# Minibinder designs against an Acidobacteriaceae periplasmic heavy metal sensor

Target, the periplasmic heavy metal sensor: MTGNSTASGSSSGSGVQFGPPRRWWDDKSAMKTVGISSEQKKNMDAIFDANKPAILSSYQSFLKEQSKLSAISKNSQADKASLFAQIDAVNQARASLQKTVAQMYLEIRQVMSSQQIEKLEKLQ

Starting binder: SSIEILKEFKDELKDFLRFFKSPDDDDEEVREVIVSSLEEFLKDNGASEEEKELAKKFIEYIDELLKN

Predicted complex (target, then binder):
Amino acid sequence: MTGNSTASGSSSGSGVQFGPPRRWWDDKSAMKTVGISSEQKKNMDAIFDANKPAILSSYQSFLKEQSKLSAISKNSQADKASLFAQIDAVNQARASLQKTVAQMYLEIRQVMSSQQIEKLEKLQ
Amino acid sequence: SSIEILKEFKDELKDFLRFFKSPDDDDEEVREVIVSSLEEFLKDNGASEEEKELAKKFIEYIDELLKN
Repeated sequence: MTGNSTASGSSSGSGVQFGPPRRWWDDKSAMKTVGISSEQKKNMDAIFDANKPAILSSYQSFLKEQSKLSAISKNSQADKASLFAQIDAVNQARASLQKTVAQMYLEIRQVMSSQQIEKLEKLQ
Repeated sequence: SSIEILKEFKDELKDFLRFFKSPDDDDEEVREVIVSSLEEFLKDNGASEEEKELAKKFIEYIDELLKN
């Protein structure tokens, strides 16, 4: 779980500001390697479902602010104050998105043993 | 260019879909966010007819993914 371009899962065009692959516990190969039980997967799915509204809302806000910034950058009459305010709005929305995703991943790790977490950290 | 900006926005919407897509189909909320975000983008950016056609095809693609 990370911000921009981190080693743990940020790559070009994937997850934007996110860390590792979003629902790694749905990947059968990763589940086997980490040793995730059916009960743990069920709990992780429940954690995702519980966090989904906040992540969805923050992602929607981020997309909206990004669209507005794009429109301002095309407007030859935009003033400096409007541009800087919209840059700040995009950055605030991005940070909120990162926090909602990070919250979910912290909860996911809490249903794992330390040995499972070590195995997850060794995955590429 | 306007086409390139739209393509980058579509890529972000694809990442959004991949993040939320579930086999258990909880997809109407996800679809609504994608469609409304794309429509808002086109409005905010003064989309050309070419860009509107690309967006329409993207929505059809999303609808096919969510129904399968």

All complexes here are computer models, and the binding outcomes are predicted from them rather than measured.

## Helix 1 and the loop

Design 1 changes binder glutamate 12 to glutamine and serine 22 to aspartate. With both applied, binding is predicted to be reduced. In the starting binder, our first template, Glu12 of helix 1 lies against target Phe62 and Leu63 and makes a backbone hydrogen bond with Tyr59. Ser22, in the loop, grazes target Arg23. The variant cannot be placed reliably, so contacts do not explain the loss.

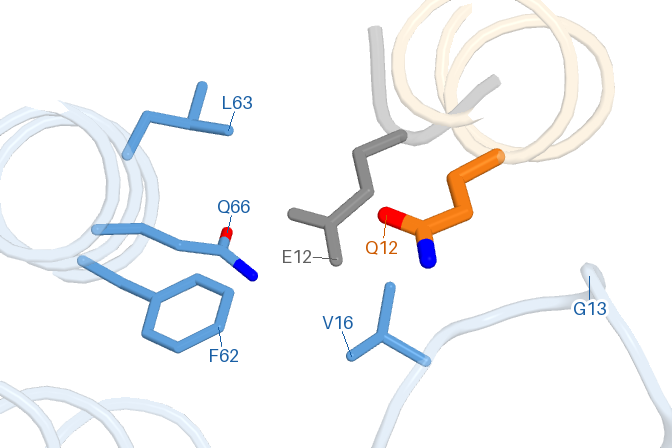
Glutamate 12 to glutamine, overlaid on the template pose near target Phe62, Leu63 and Gln66, with the old side chain gray, the new one orange and target residues blue. Dashes in these pictures mark polar contacts in a single prediction; some don't hold up in repeat predictions, and the text doesn't count them.

Design 2 logs isoleucine 5 to methionine and phenylalanine 19 to aspartate. Predicted affinity: much worse. Ile5 only brushes target Ser70 and Lys74, whereas Phe19 nestles among target Arg22, Phe48, Ile55 and Met104. No dependable pose emerges. A short, charged side chain in that largely hydrophobic patch is the likelier cause, though the changes are not separated.

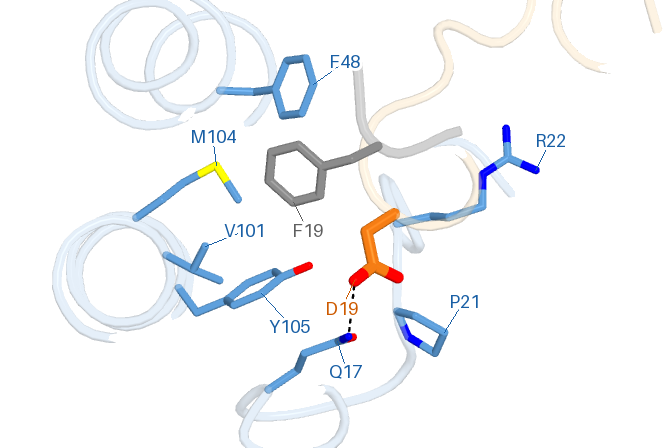
Phenylalanine 19 to aspartate, with target Arg22, Phe48, Val101 and Met104.

## The end of helix 2 and the loop

Assuming the binder acquires aspartate 44 to leucine and asparagine 45 to leucine (design 3), the modeled complex is less stable. Asp44 hydrogen-bonds to target Ser67, and Asn45 to target Ser70, with a backbone bond to Lys74. Leucine side chains cannot hydrogen-bond, which may matter at one position or both, but the new pose is too uncertain to tell.

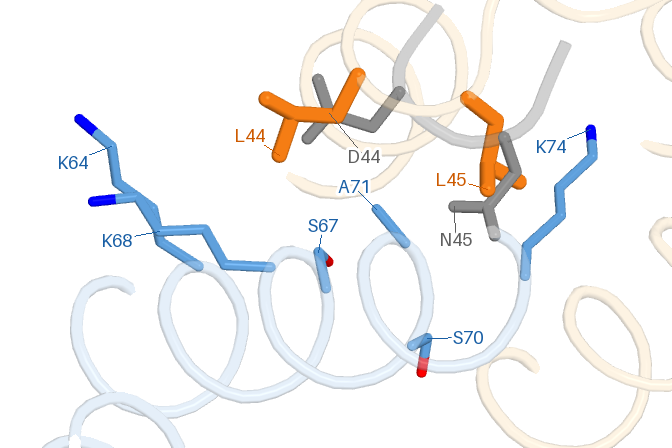
Aspartate 44 and asparagine 45 to leucine, with target Ser67, Ser70, Ala71 and Lys74.

Swapped into the template as design 4, glutamate 12 to glutamine, aspartate 24 to lysine and phenylalanine 41 to tyrosine sharply impair predicted binding. Asp24 has no lasting partner on the target, while Phe41 rests on target Ser67, where tyrosine would have an extra hydroxyl to accommodate. Without a trustworthy pose, no single change can be blamed.

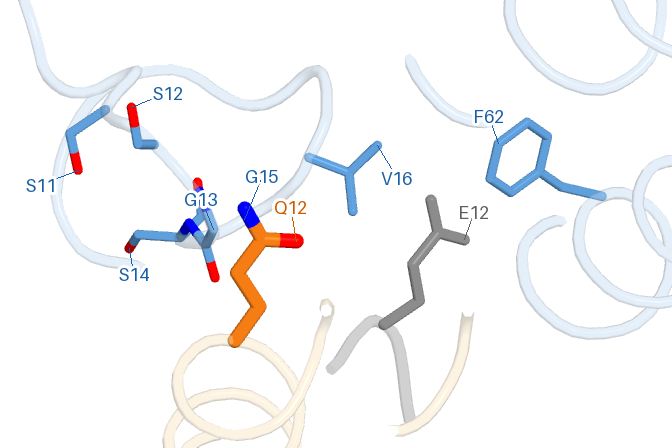
Glutamate 12 to glutamine, overlaid on the template pose near target Ser12, Val16 and Phe62.

Once phenylalanine 20 to methionine and serine 22 to aspartate are considered (design 5), binding is expected to increase greatly. Flexible Met20 keeps the ring's contacts with target Lys52, Ile55 and Leu56 but leaves Phe48. Asp22 now touches that phenylalanine and forms salt bridges with target Arg23 and Lys52, despite the nearby negative charge of Asp49.

The binder shifts: its Ile5 settles against target Lys74 and its Phe9 against target Ser67, while its Phe19 leaves target Phe48 and its Asn45 loses the bond to target Ser70. Charge pairing plausibly helps, but Asp22 was also in design 1, so its value seems to depend on the accompanying changes. This becomes the template.

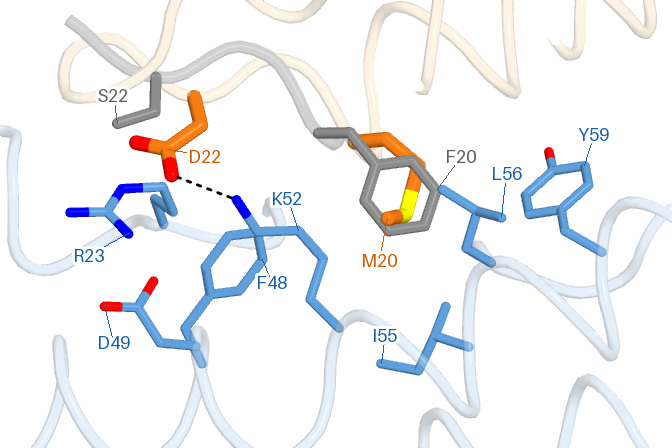
Phenylalanine 20 to methionine and serine 22 to aspartate, with target Arg23, Phe48, Lys52, Ile55 and Leu56.

Design 6 enters glutamate 12 to glutamine and phenylalanine 41 to tyrosine. Predicted verdict: strongly destabilizing. In the template, Glu12 leans on target Phe62 and Phe41 on target Ser67. As in design 4, which shares this pair, the binder finds no convincing position, leaving the cause unresolved.

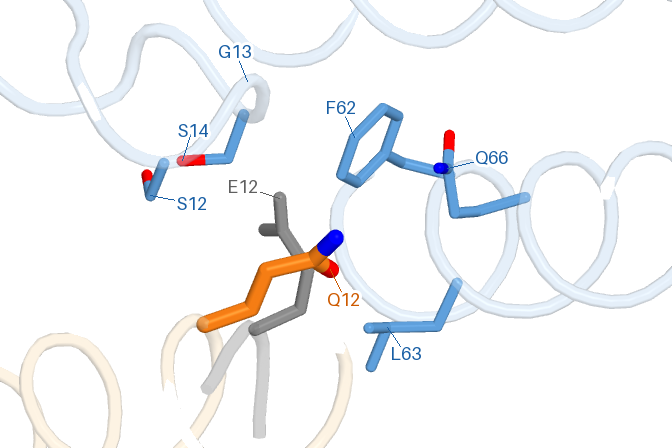
Glutamate 12 to glutamine, overlaid on the template pose near target Phe62, Leu63 and Gln66.

## The middle of helix 1

With glutamate 12 to glutamine and phenylalanine 19 to methionine applied in design 7, binding is predicted to be greatly reduced. Phe19 lies against target Ile55, Val101 and Met104. Methionine keeps the hydrophobic character but lacks the broad, flat ring. The variant's placement is unreliable, so it is unclear whether this or the lost charge at position 12 matters.

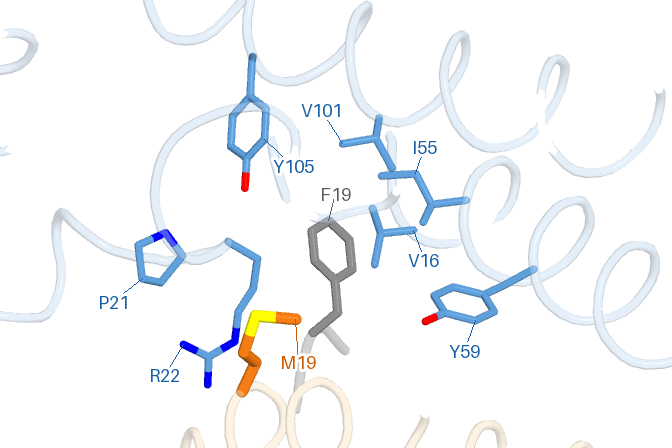
Phenylalanine 19 to methionine, overlaid on the template pose near target Ile55, Val101 and Tyr105.

Design 8 logs aspartate 15 to serine and methionine 20 to glycine. Predicted affinity: much worse. Asp15 only skims target Tyr59, but Met20 covers target Lys52, Ile55 and Leu56. Glycine removes that side chain and tends to loosen a helix, making it the likelier culprit, though there is no firm pose to check.

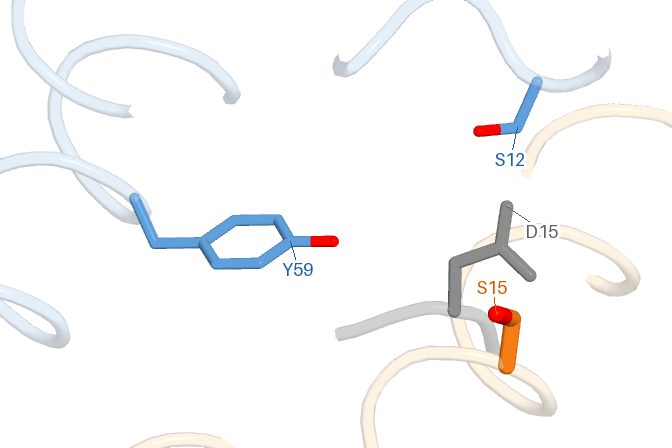
Aspartate 15 to serine, overlaid on the template pose near target Ser12 and Tyr59.

## Around binder position 41

Assuming aspartate 15 to histidine, glutamate 40 to aspartate and phenylalanine 41 to leucine (design 9), the modeled complex is far less stable. Glu40 reaches target Lys64, and Phe41 covers target Ser67. Both replacements are smaller and may fall short, while histidine adds bulk near target Tyr59. The pose is too doubtful to distinguish these effects.

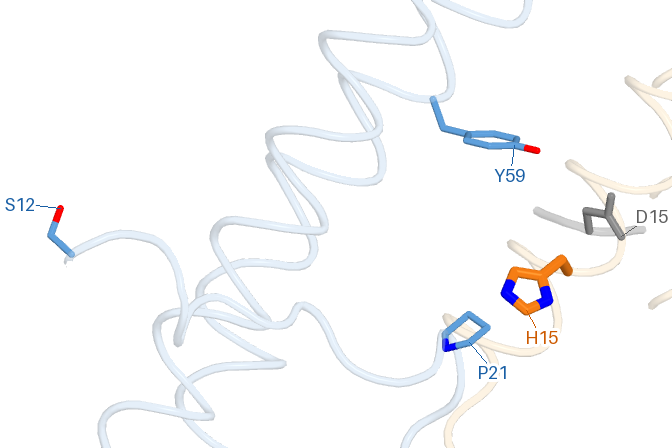
Aspartate 15 to histidine, with target Ser12, Pro21 and Tyr59.

Swapped in as design 10, serine 2 to tryptophan, glutamate 29 to phenylalanine and phenylalanine 41 to serine severely impair predicted binding. Ser2 sits lightly by target Lys74, and Glu29 lies against target Leu56. Adding rings at these sites evidently does not offset removing the one over target Ser67, and they may be harmful themselves. No credible pose is found.

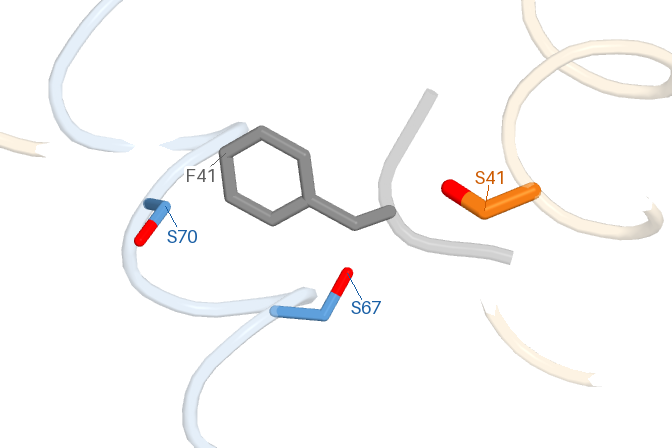
Phenylalanine 41 to serine, overlaid on the template pose near target Ser67 and Ser70.

Once glutamate 40 to aspartate and phenylalanine 41 to alanine are considered (design 11), binding is expected to decrease steeply. Asp40 no longer holds target Lys64, and Ala41 hardly reaches target Ser67. Binder Ile5 and Phe9 also lose target Lys74 and Ser67, respectively. New contacts elsewhere, such as binder Phe19 with target Tyr105, do not compensate. Helix 2 appears to need long side chains here.

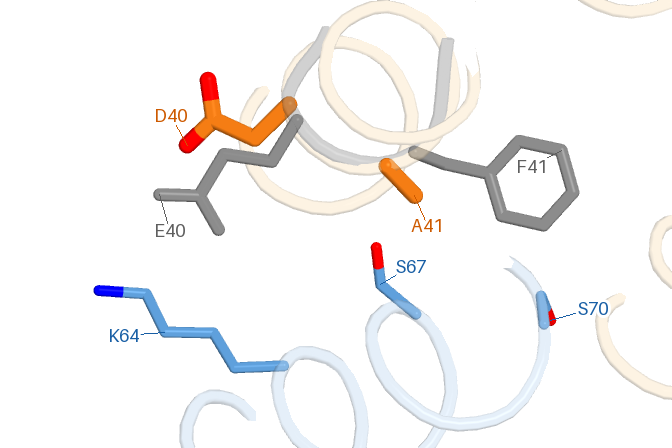
Glutamate 40 to aspartate and phenylalanine 41 to alanine, with target Lys64, Ser67 and Ser70.

Design 12 enters phenylalanine 41 to asparagine and asparagine 45 to methionine. Predicted verdict: strongly destabilizing. Asn41 touches target Lys64 and Ser67 and hydrogen-bonds to the backbone of Leu63. Met45, however, only brushes target Ser70, Ala71 and Lys74, where Asn45 fitted closely and bonded to the latter two. The binder shifts, and its Leu13 leaves target Leu63 for Tyr59. The new hydrogen bond seems a poor trade for the ring and the asparagine anchor.

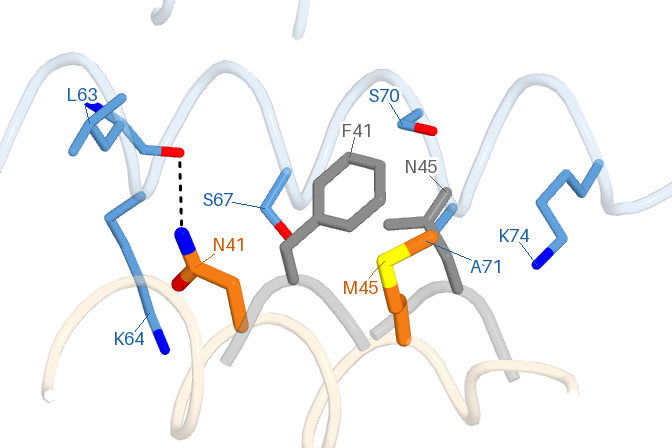
Phenylalanine 41 to asparagine and asparagine 45 to methionine, with target Leu63, Ser67, Ala71 and Lys74.

## Both helices and the connecting loop

With glutamate 12 to glutamine, leucine 13 to asparagine and aspartate 44 to leucine applied in design 13, binding is predicted to be enhanced. Gln12 trades contact with target Phe62 for a hydrogen bond to Gln66 and a backbone bond with Tyr59. Asn13 gives up leucine's contact with target Leu63 and bonds to Tyr59 through both side chain and backbone. Leu44 rests on target Ser67 instead of hydrogen-bonding to it, and binder Ser2 gains a bond to target Lys74.

Gln12 has so far appeared only in losing designs, so it may need Asn13 beside it, the two amides satisfying the target's polar groups together. Likewise, Leu44 may be acceptable because Asn45 remains, unlike in design 3. All three changes pass into the template.

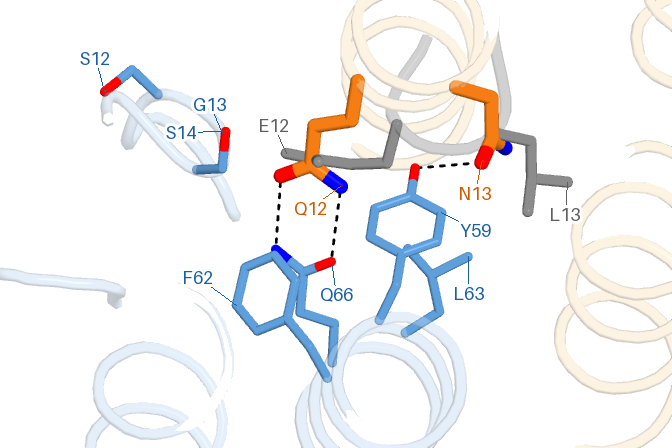
Glutamate 12 to glutamine and leucine 13 to asparagine, with target Tyr59, Phe62, Leu63 and Gln66.

Design 14 logs phenylalanine 19 to methionine and aspartate 24 to lysine. Predicted affinity: improved. Met19 keeps target Val101 but exchanges Met104 and Tyr105 for Ala7 and Pro21, while binder Met20 loses target Leu56. Position 24 swaps one possible repulsion, with target Asp45, for another, with target Arg23. The contacts do not clearly explain the gain, and each change appeared earlier in a losing combination (designs 7 and 4), so context seems important. Both join the template.

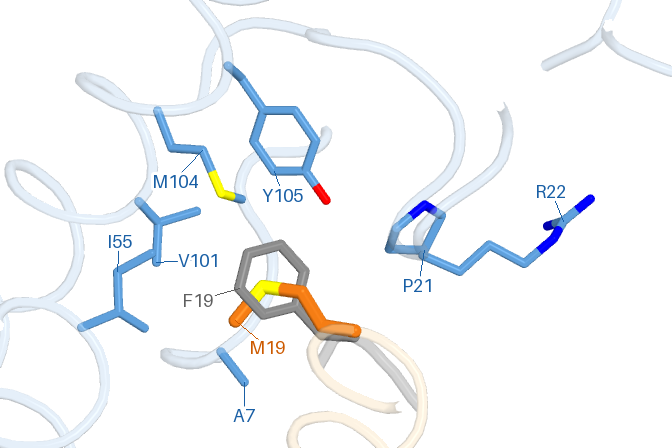
Phenylalanine 19 to methionine, with target Ala7, Pro21, Val101, Met104 and Tyr105.

Assuming methionine 19 to glycine and valine 30 to leucine (design 15), the modeled complex is far less stable. Gly19 loses target Ala7 and Val101 and only grazes Pro21, Arg22 and Arg23. Leu30, like the valine, is marginal to target Leu56. Binder Gln12 loses its bonds to target Tyr59 and Gln66, and binder Asn13 its backbone bond with that tyrosine. Emptying position 19 probably unsettles helix 1 well beyond the site itself.

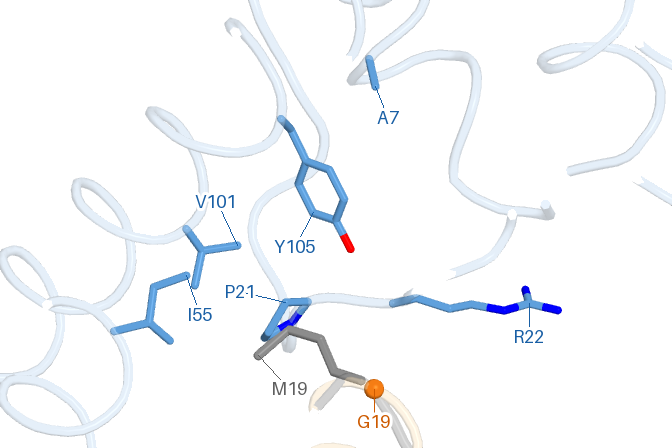
Methionine 19 to glycine, with target Ala7, Pro21, Arg22 and Val101.

Swapped in as design 16, methionine 20 to valine and aspartate 22 to serine impair predicted binding. Met20 spans target Phe48, Lys52 and Ile55, but the shorter Val20 reaches only Phe48. Ser22 still touches target Arg23 but cannot form the salt bridge. Relief from the like charges of target Asp26 and Asp49 apparently does not repay these losses.

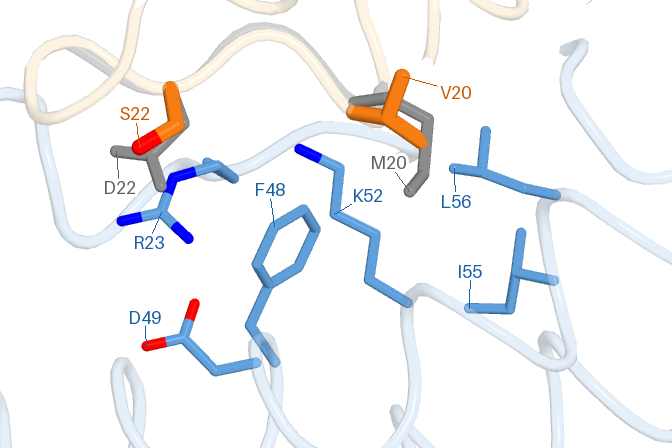
Methionine 20 to valine and aspartate 22 to serine, with target Arg23, Phe48, Lys52 and Ile55.

## The interface as a whole

Design 14 is the best overall, with a confidently modeled interface and far better predicted binding than the start. It carries Gln12, Asn13, Met19, Met20, Asp22, Lys24 and Leu44.

Its sequence: SSIEILKEFKDQNKDFLRMMKDPKDDDEEVREVIVSSLEEFLKLNGASEEEKELAKKFIEYIDELLKN

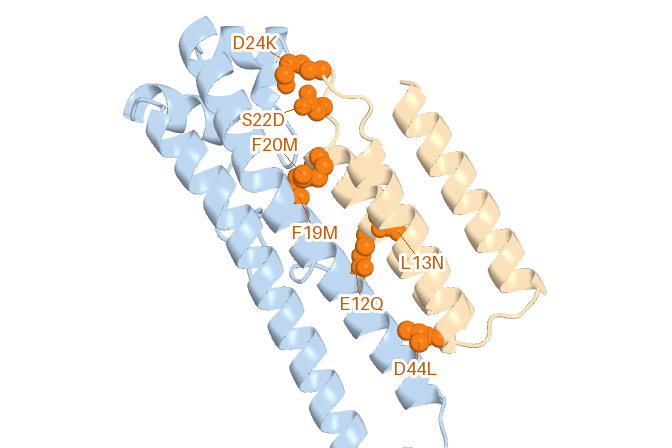
The final complex, with the target pale blue, the binder pale orange and side chains that differ from the start as orange spheres.

On helix 1, the predictions favor Gln12 and Asn13 together, bonding to target Tyr59 and Gln66, amid the retained rings of binder Phe9 and Phe16. Binder positions 19 and 20 suit long hydrophobic side chains, with methionines facing target Pro21 and Val101, and Phe48, Lys52 and Ile55, respectively. In the loop, an aspartate at 22 pairs with target Arg23.

On helix 2, they favor keeping Glu40, long enough for a salt bridge with target Lys64, Phe41 over target Ser67, and Asn45 bonding around target Ser70, Ala71 and Lys74. Leucine is acceptable at 44.

They disfavor designs with glycine or aspartate at 19, glycine or valine at 20, a shortened side chain at 40, a hydrophobic residue at 45, or any tested replacement of Phe41. Every change came with others, and several appear in both gains and losses, so these preferences are best read as combinations.